# Substitutions in a minibinder against cypemycin cysteine dehydrogenase

The target is cypemycin cysteine dehydrogenase (decarboxylating) from Mycobacteriales.

Target sequence: MNLVLVVTGAVSSAFMPYWANWLRMQRPDIDTHYLITPSAAKFVSADSIRTVSGGAVDVDAWTGTADPLHVRLGDWMDGMIVYPCTLHYFSRLALGIVDSPSLLAHASTDVPLVVAPGLPPGAFENQPYLTHRETLRRRSDIVVVEPTPARSAASTRSAYGAAPLTDAIERLDAA

Starting minibinder sequence: SNEEEIFEVENAEEFQDKFAEILDDVQRDGNETFKVVAVKVKDGKMTFFLLSPQGKRYRVILKL

Predicted starting complex, target first:
């Protein structure tokens, strides 16, 4: 299975090398192409992900070259995950804004998309998240994976945690 | 100075807790977050090299 994994700029992005190693070791059947948003680069280096993944890592931004990253990934991918998904990325997705290679790649295909929001405490219970989640849940091609209430209570130390990547992978497998 | 704090953690839960503690420390210094600048995998361990904006260095060693 060919997976595009989009890493957006949240504190839990720092965990991505851990998850990249987990995927390589536990799911060798998944070929993963990582896209790191410019904002994610504040939290984790592309090289730290490359070291452990054995897969490709690119920036989720327009380079100004003739390289149509969104077309290449759209032709190659069987599914997409956004992990962690910031409120900024989540809102753009809900509003149909396609201003990045990853957003345009998904909008140009019918592959399943799993998003795992990584938000501050309280954001999960407030607007604009609740409205955007409602919008996205009406889409048959999109799955929103939230942390569980018990995990949210237990993970107050990790203020910006998303659900474990394994939860997102399980939802993608079922799609 | 060139001091580096080194931590060993036994599992994913301890790893997440240690990252949260380091985040709190970095935020008390007035910074938003730290950055994972490098990772090494050797002898059944993952070593994460963390850097704060003020130049504090942390090493978190996770048993796999």
């Amino acid at each position: 299975m060919n997976l595009v994994l989009v890493v957006t700029g949240a504190v839990s992005s720092a965990f991505m090398p851990y998850w990249a190693n987990w995927l390589r070791m536990q799911r060798p059947d998944i070929d993963t192409h990582y896209l790191i948003t410019p904002s994610a680069a504040k939290f984790v280096s592309a090289d730290s992900i490359r070291t452990v993944s054995g897969g490709a890592v690119d920036v989720d931004a327009w380079t100004g070259t003739a390289d149509p990253l969104h077309v290449r990934l759209g032709d190659w991918m069987d599914g997409m995950i956004v992990y962690p998904c910031t409120l900024h990325y989540f809102s753009r997705l809900a509003l149909g804004i396609v201003d990045s290679p990853s957003l345009l790649a998904h909008a140009s295909t019918d592959v399943p998309l799993v998003v795992a929001p990584g938000l501050p405490p309280g954001a999960f219970e407030n607007q604009p998240y609740l409205t955007h989640r409602e919008t996205l849940r009406r889409r048959s091609d999109i799955v929103v994976v939230e942390p569980t209430p018990a995990r949210s209570a237990a993970s107050t130390r990790s203020a910006y945690g998303a659900a474990p990547l394994t939860d997102a992978i399980e939802r993608l497998d079922a799609a | 100075s060139n001091e580096e704090e080194i931590f060993e953690v036994e599992n994913a839960e301890e790893f997440q807790d240690k990252f949260a503690e380091i985040l709190d420390d970095v935020q008390r210094d007035g910074n938003e977050t730290f950055k994972v600048v490098a990772v090494k995998v050797k002898d059944g361990k993952m070593t994460f090299f963390l850097l704060s904006p003020q130049g504090k260095r942390y090493r978190v060693i996770l048993k796999l």

Every structure and every effect on binding described here comes from computation, not from experiment.

## Met46→Gln

Met46→Gln, in the binder's third strand, reduces predicted binding relative to the starting design. Methionine lies against target Pro17, Tyr18 and Asn21, whereas glutamine keeps only Asn21. The side chains are similar in length, so the likely problem is polarity: an amide is a poorer partner than a thioether for the rings of proline and tyrosine. The starting design remains the running best.

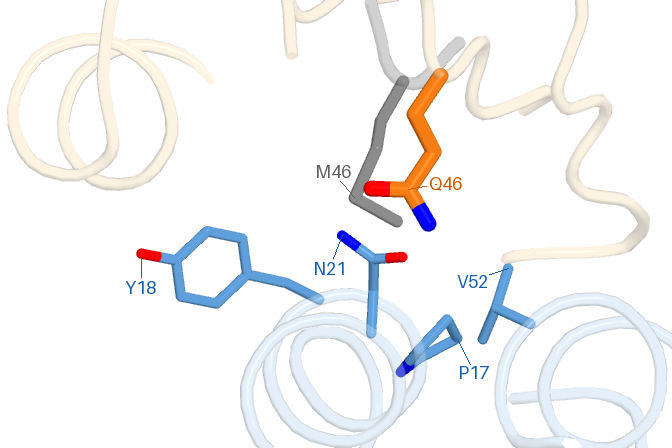
Met46→Gln beside target Pro17, Tyr18, Asn21 and Val52, with the old side chain in gray, the new one in orange and target residues in blue. Only one of the repeated predictions is pictured each time, with dashes for its possible hydrogen bonds; only those that persist from model to model count as bonds in the text.

## Lys35→His

The Lys35→His mutant, altered in the second strand, comes out behind in the prediction. Lysine hydrogen-bonds to the backbone of target Ala41 and runs alongside target Lys42, Phe43, Val44 and Ser45. Histidine retains all of these partners, so the contacts do not explain the loss. Lysine stays.

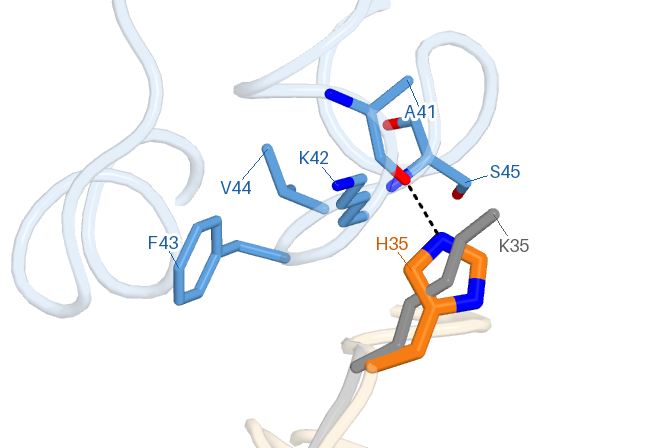
Lys35→His with the target stretch from Ala41 to Ser45.

## Phe34→Trp

Predicted binding is essentially unchanged by Phe34→Trp, in the loop before the second strand. Phenylalanine rests on target Ala14, while the larger indole gives up that contact and only grazes target Lys42 and Phe43. Elsewhere, binder Val39 gains target Thr51, binder Phe48 trades target Tyr18 for target Phe15, and binder Leu62 also reaches that phenylalanine. These gains and losses may offset one another, and the substitution is not carried forward.

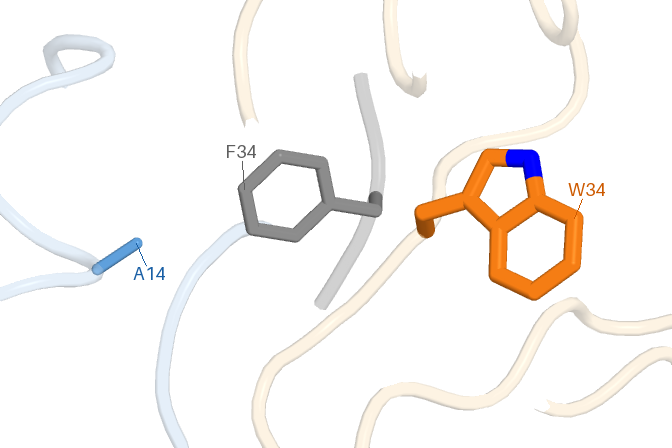
Phe34→Trp near target Ala14.

## Val39→Tyr

Val39→Tyr, in the second strand, has a strongly negative predicted effect. Valine fits among target Pro17, Ser48 and Val52, all of them on helices. With tyrosine, the binder cannot be placed reliably on the target, so there are no new contacts to interpret. A reasonable inference is that this site lacks room for an aromatic ring. The mutant is set aside.

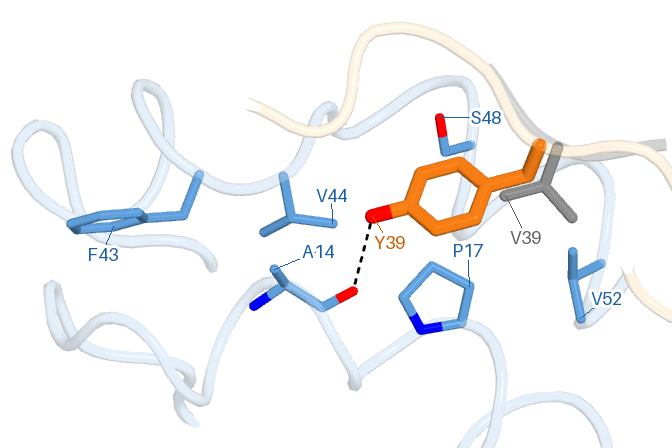
Val39→Tyr among target residues including Pro17, Ser48 and Val52.

## Lys35→Trp

Lys35→Trp makes a poorer predicted binder and is dropped. Like histidine at this second-strand position, tryptophan preserves the hydrogen bond to the target's Ala41 backbone and the contacts from target Lys42 through Ser45. Again the contacts offer no explanation. Since both rings fall behind, the site may prefer lysine's flexibility or its positive charge, though these mutants cannot distinguish the two.

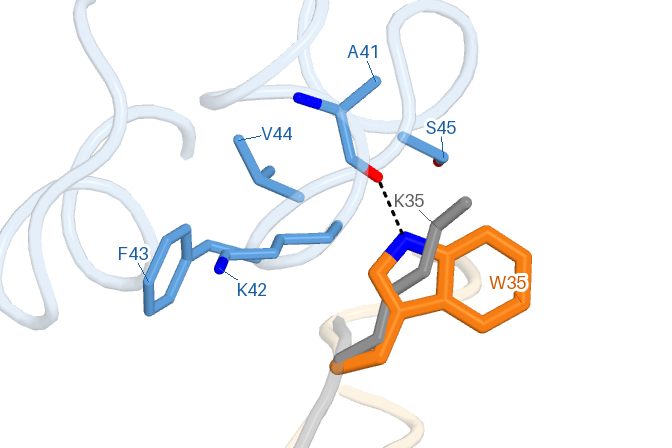
Lys35→Trp alongside target Ala41, Lys42, Phe43, Val44 and Ser45.

## Val39→Trp

The Val39→Trp mutant comes out far behind in the prediction and is discarded. Where valine sits on the second strand against target Pro17, Ser48 and Val52, tryptophan yields no trustworthy model of the complex. The agreement with tyrosine strengthens the case that bulk is the problem. A side chain anchored on a strand has little freedom to escape a crowded site.

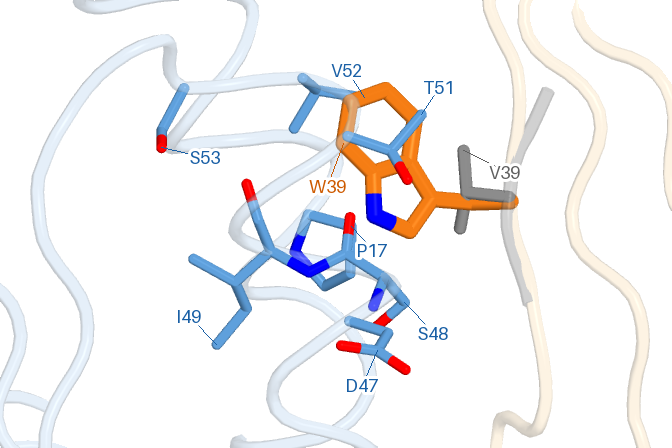
Val39→Trp, laid onto the earlier design's pose, with target residues including Pro17, Ser48, Thr51 and Val52.

## Phe48→Ile

With Phe48→Ile, in the third strand, predicted binding is reduced. The phenyl ring reaches target Pro17 and Tyr18, but the shorter, branched isoleucine makes no lasting contact with the target. A new contact between binder Ala20 and target Tyr160 does not make up the difference. Hydrophobicity alone seems insufficient here, and the ring's reach or flat face probably matters. Phenylalanine is retained.

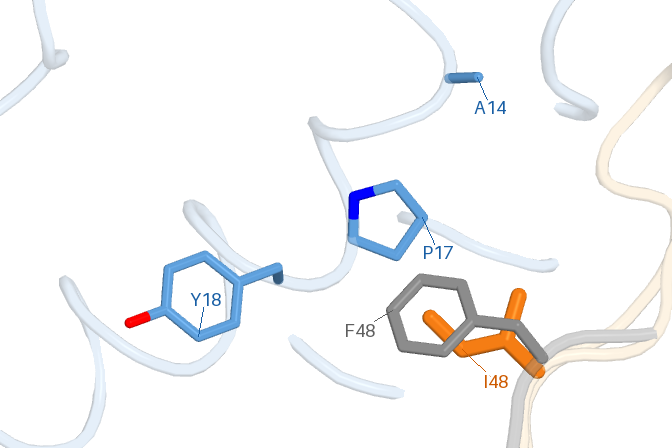
Phe48→Ile opposite target Ala14, Pro17 and Tyr18.

## Thr33→Tyr

The predicted effect of the loop substitution Thr33→Tyr is neutral. Threonine touches target Phe43, and tyrosine keeps that contact while adding target Lys42. An extra contact need not be an advantage: in a loop, the cost of holding a large side chain still may cancel the benefit. The starting design is still the running best.

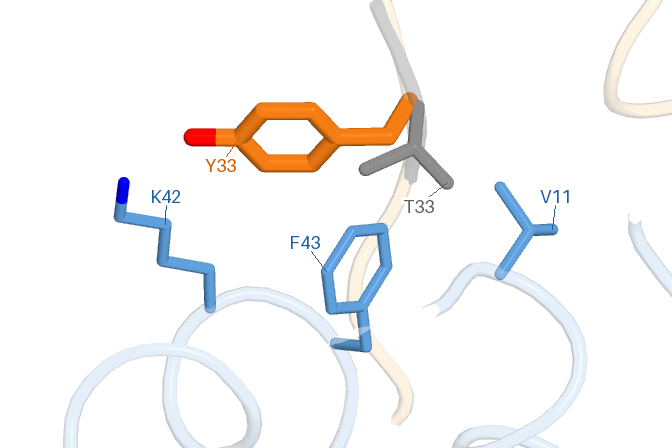
Thr33→Tyr with target Val11, Lys42 and Phe43.

## Leu23→Val

Leu23→Val, in the first helix, comes out about level in the prediction and is not adopted. Leucine reaches target Val11, and the shorter valine loses touch with the target. Binder Phe19 picks up Val11, however, which may compensate. In other shifts, binder Val39 gains target Thr51, binder Phe48 moves from target Tyr18 to target Phe15, and binder Thr33 loses target Phe43.

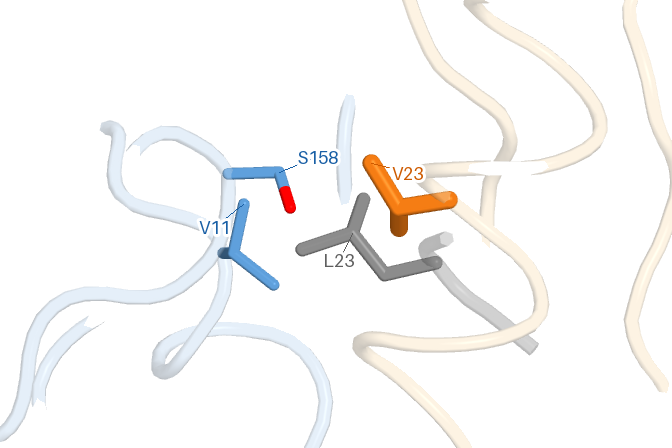
Leu23→Val near target Val11 and Ser158.

## Glu32→Asp

Glu32→Asp leaves predicted binding about where it was. This loop glutamate only brushes target Phe43, and aspartate, shorter by a methylene, has no consistent partner on the target. The substitution preserves the negative charge and gives up very little, which fits the outcome. Glutamate stays.

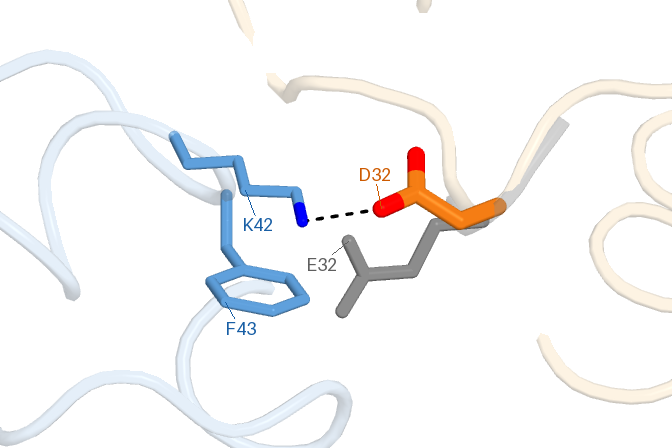
Glu32→Asp beside target Lys42 and Phe43.

## Glu13→Gln

The Glu13→Gln mutant is neither a better nor a poorer predicted binder. It removes a charge from the first helix while keeping nearly the same shape. Neither side chain holds a persistent contact with the target in this comparison, so the charge appears to matter little. The substitution is not kept.

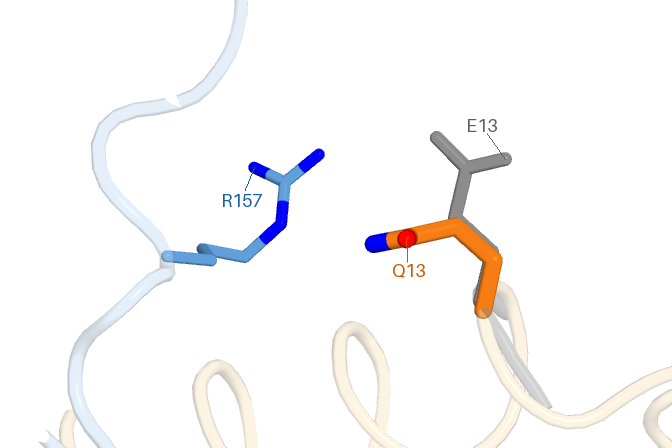
Glu13→Gln with target Arg157.

## Ser1→Met

Ser1→Met has no appreciable predicted effect. The position lies in the loop at the binder's amino terminus, where neither serine nor methionine engages the target. Added hydrophobic surface presumably needs something to bury itself against before it can help. The starting design continues as the running best.

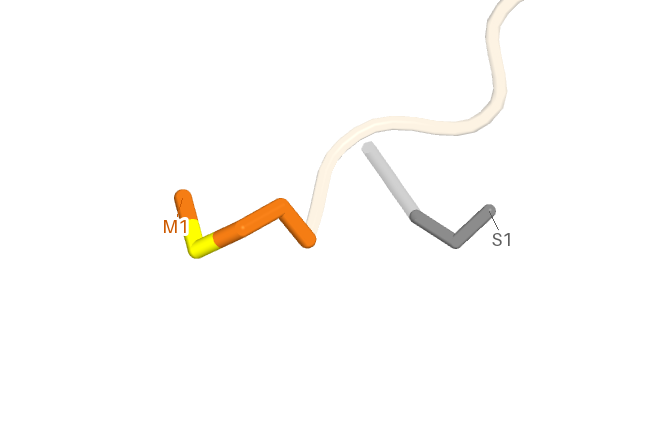
Ser1→Met, with the old binder laid onto the new pose and no target residue near enough to draw.

## Val39→Ala

Predicted binding is improved by Val39→Ala. Valine contacts target Pro17, Ser48 and Val52 from the second strand, whereas alanine in this mutant touches only Ser48, so added contact cannot account for the gain.

The series at this position suggests a reason. Alanine is ahead of valine, and tyrosine and tryptophan are far behind it, as would be expected if even valine crowds the site. A lone methyl group may let the strand settle more comfortably against the target. This mutant becomes the running best.

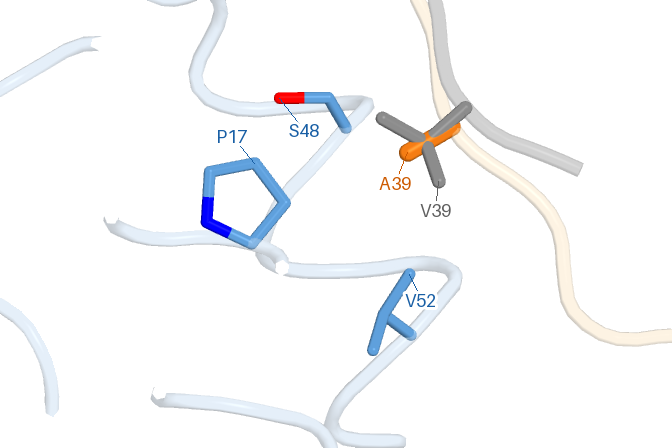
Val39→Ala facing target Pro17, Ser48 and Val52.

## Ala12→Phe

Added to Val39→Ala, the first-helix substitution Ala12→Phe comes out ahead in the prediction. Alanine touches only target Tyr18, while phenylalanine keeps that contact and extends to target Trp19. The ring probably covers aromatic surface that a methyl group leaves exposed. Unlike binder position 39, this site seems to have space to fill. The running best is now Ala12→Phe + Val39→Ala.

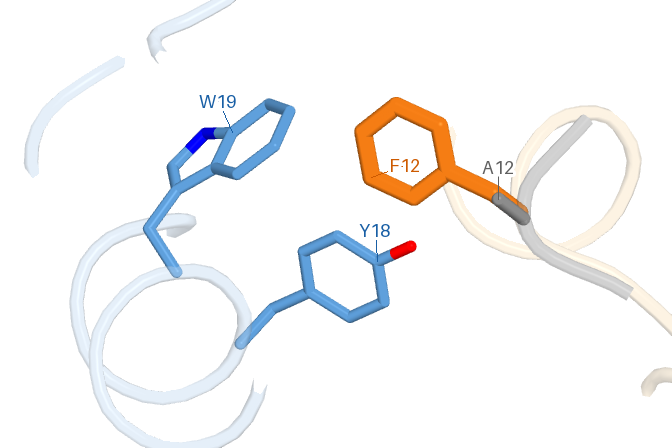
Ala12→Phe next to target Tyr18 and Trp19.

## Phe19→Ile

Phe19→Ile, farther along the first helix, leaves predicted binding effectively unchanged. Phenylalanine lies against target Ala14 and Phe15, and isoleucine holds only the latter. Meanwhile, binder Phe12 gains a contact with target Phe15. The same exchange is unfavorable at binder position 48, so the worth of a ring evidently depends on its surroundings. The running best keeps Phe19.

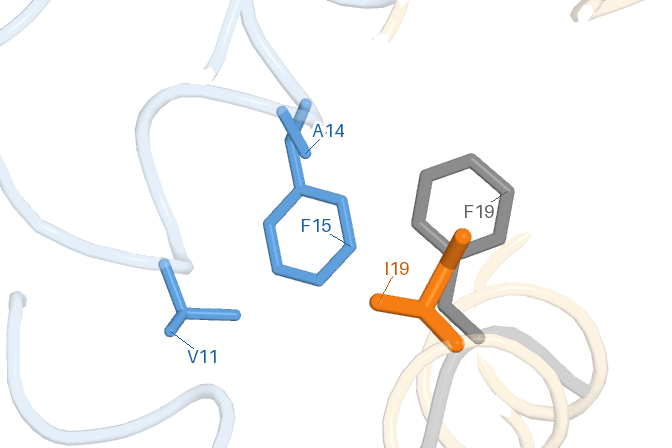
Phe19→Ile with target Val11, Ala14 and Phe15.

## Phe15→Leu

Phe15→Leu, in the binder's first helix, has a positive predicted effect. Leucine meets the same target residues as the phenylalanine it replaces, Tyr18 and the target's own Phe15. In addition, binder Phe12 now contacts target Phe15.

A smaller hydrophobic side chain may let the neighboring rings fit together better. However, the same Phe12 contact appears with Phe19→Ile without any net gain, so it is at most a partial explanation. Leucine is carried forward, making Ala12→Phe + Phe15→Leu + Val39→Ala the running best.

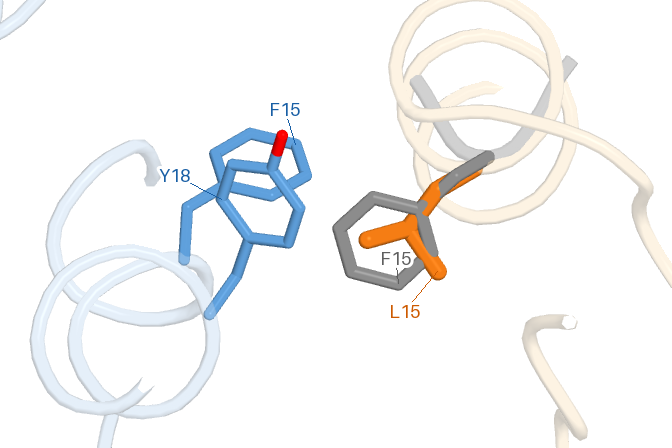
Binder Phe15→Leu against target Phe15 and Tyr18.

## Val37→Glu

The Val37→Glu mutant is about even with the running best in the prediction. This second-strand residue hydrogen-bonds to target Ser45 through its own backbone, and glutamate does so just as valine does. That probably explains why so different a side chain is tolerated. Binder Lys35 loses its packing against target Ala41, with no evident net cost. Valine is retained.

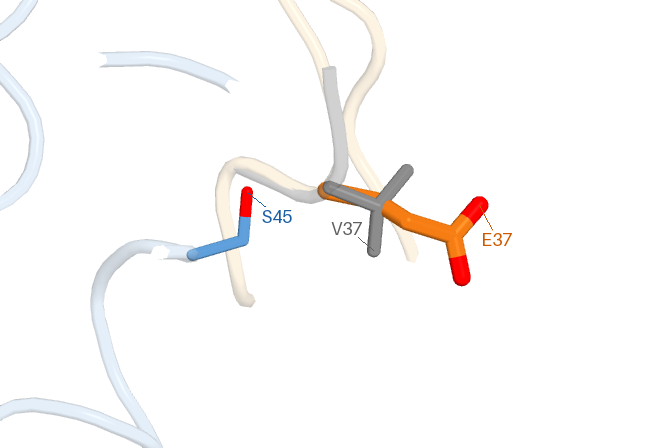
Val37→Glu beside target Ser45.

## Phe12→Tyr

Predicted binding is much the same after Phe12→Tyr. Both rings reach from the first helix to target Phe15, Tyr18 and Trp19, and the added hydroxyl brings no new partner. This suggests that the ring they share is the useful feature. Phenylalanine stays in the running best.

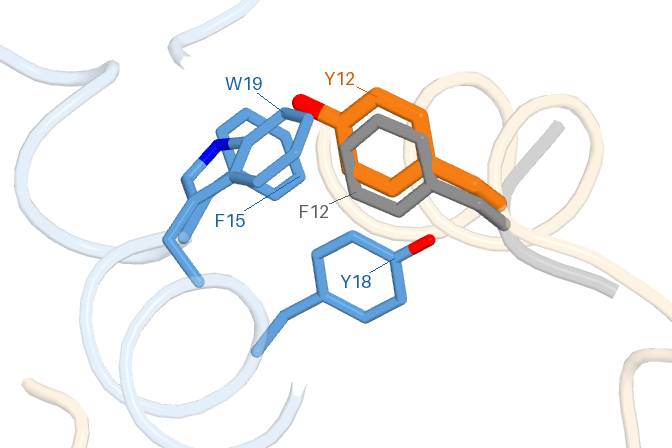
Phe12→Tyr among target Phe15, Tyr18 and Trp19.

## Ala12→Phe + Phe15→Leu + Val39→Ala

The best design of the series carries Ala12→Phe + Phe15→Leu + Val39→Ala. It is a far better predicted binder than the starting design, and its interface is modelled with confidence.

Final sequence: SNEEEIFEVENFEELQDKFAEILDDVQRDGNETFKVVAAKVKDGKMTFFLLSPQGKRYRVILKL

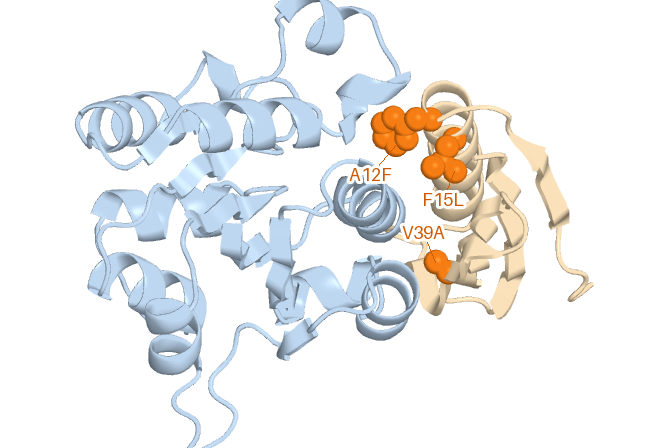
The whole final complex, with the target in pale blue, the binder in pale orange and the side chains that differ from the start as orange spheres.

## What this target wants from a binder

The predictions favor hydrophobic cover for the target's helical surface at Ala14, Phe15, Pro17, Tyr18 and Trp19. On the binder's first helix, this means an aromatic ring at position 12, either phenylalanine or tyrosine, and leucine in preference to phenylalanine at 15. Position 19 accepts phenylalanine or isoleucine. Binder Met46, Phe48 and Leu62 meet target Tyr18 from the strands.

The binder's second strand supplies hydrogen bonds. Its Val36 pairs backbone to backbone with target Phe43 and Ser45, the backbone at position 37 bonds to target Ser45, and Lys35 bonds to the backbone of target Ala41. On this strand the predictions favor lysine at 35 and a small side chain, alanine, at 39.

The final model also shows salt bridges from binder Glu13 to target Arg157 and from binder Glu32 to target Lys42. Their value is uncertain, since substitutions at those positions are neutral in the starting design, as are those tried at binder positions 23, 33 and 34.

Above all, the predictions argue against a bulky aromatic at binder position 39. They also disfavor histidine or tryptophan at 35, a polar amide in place of Met46, and a shorter aliphatic side chain in place of Phe48.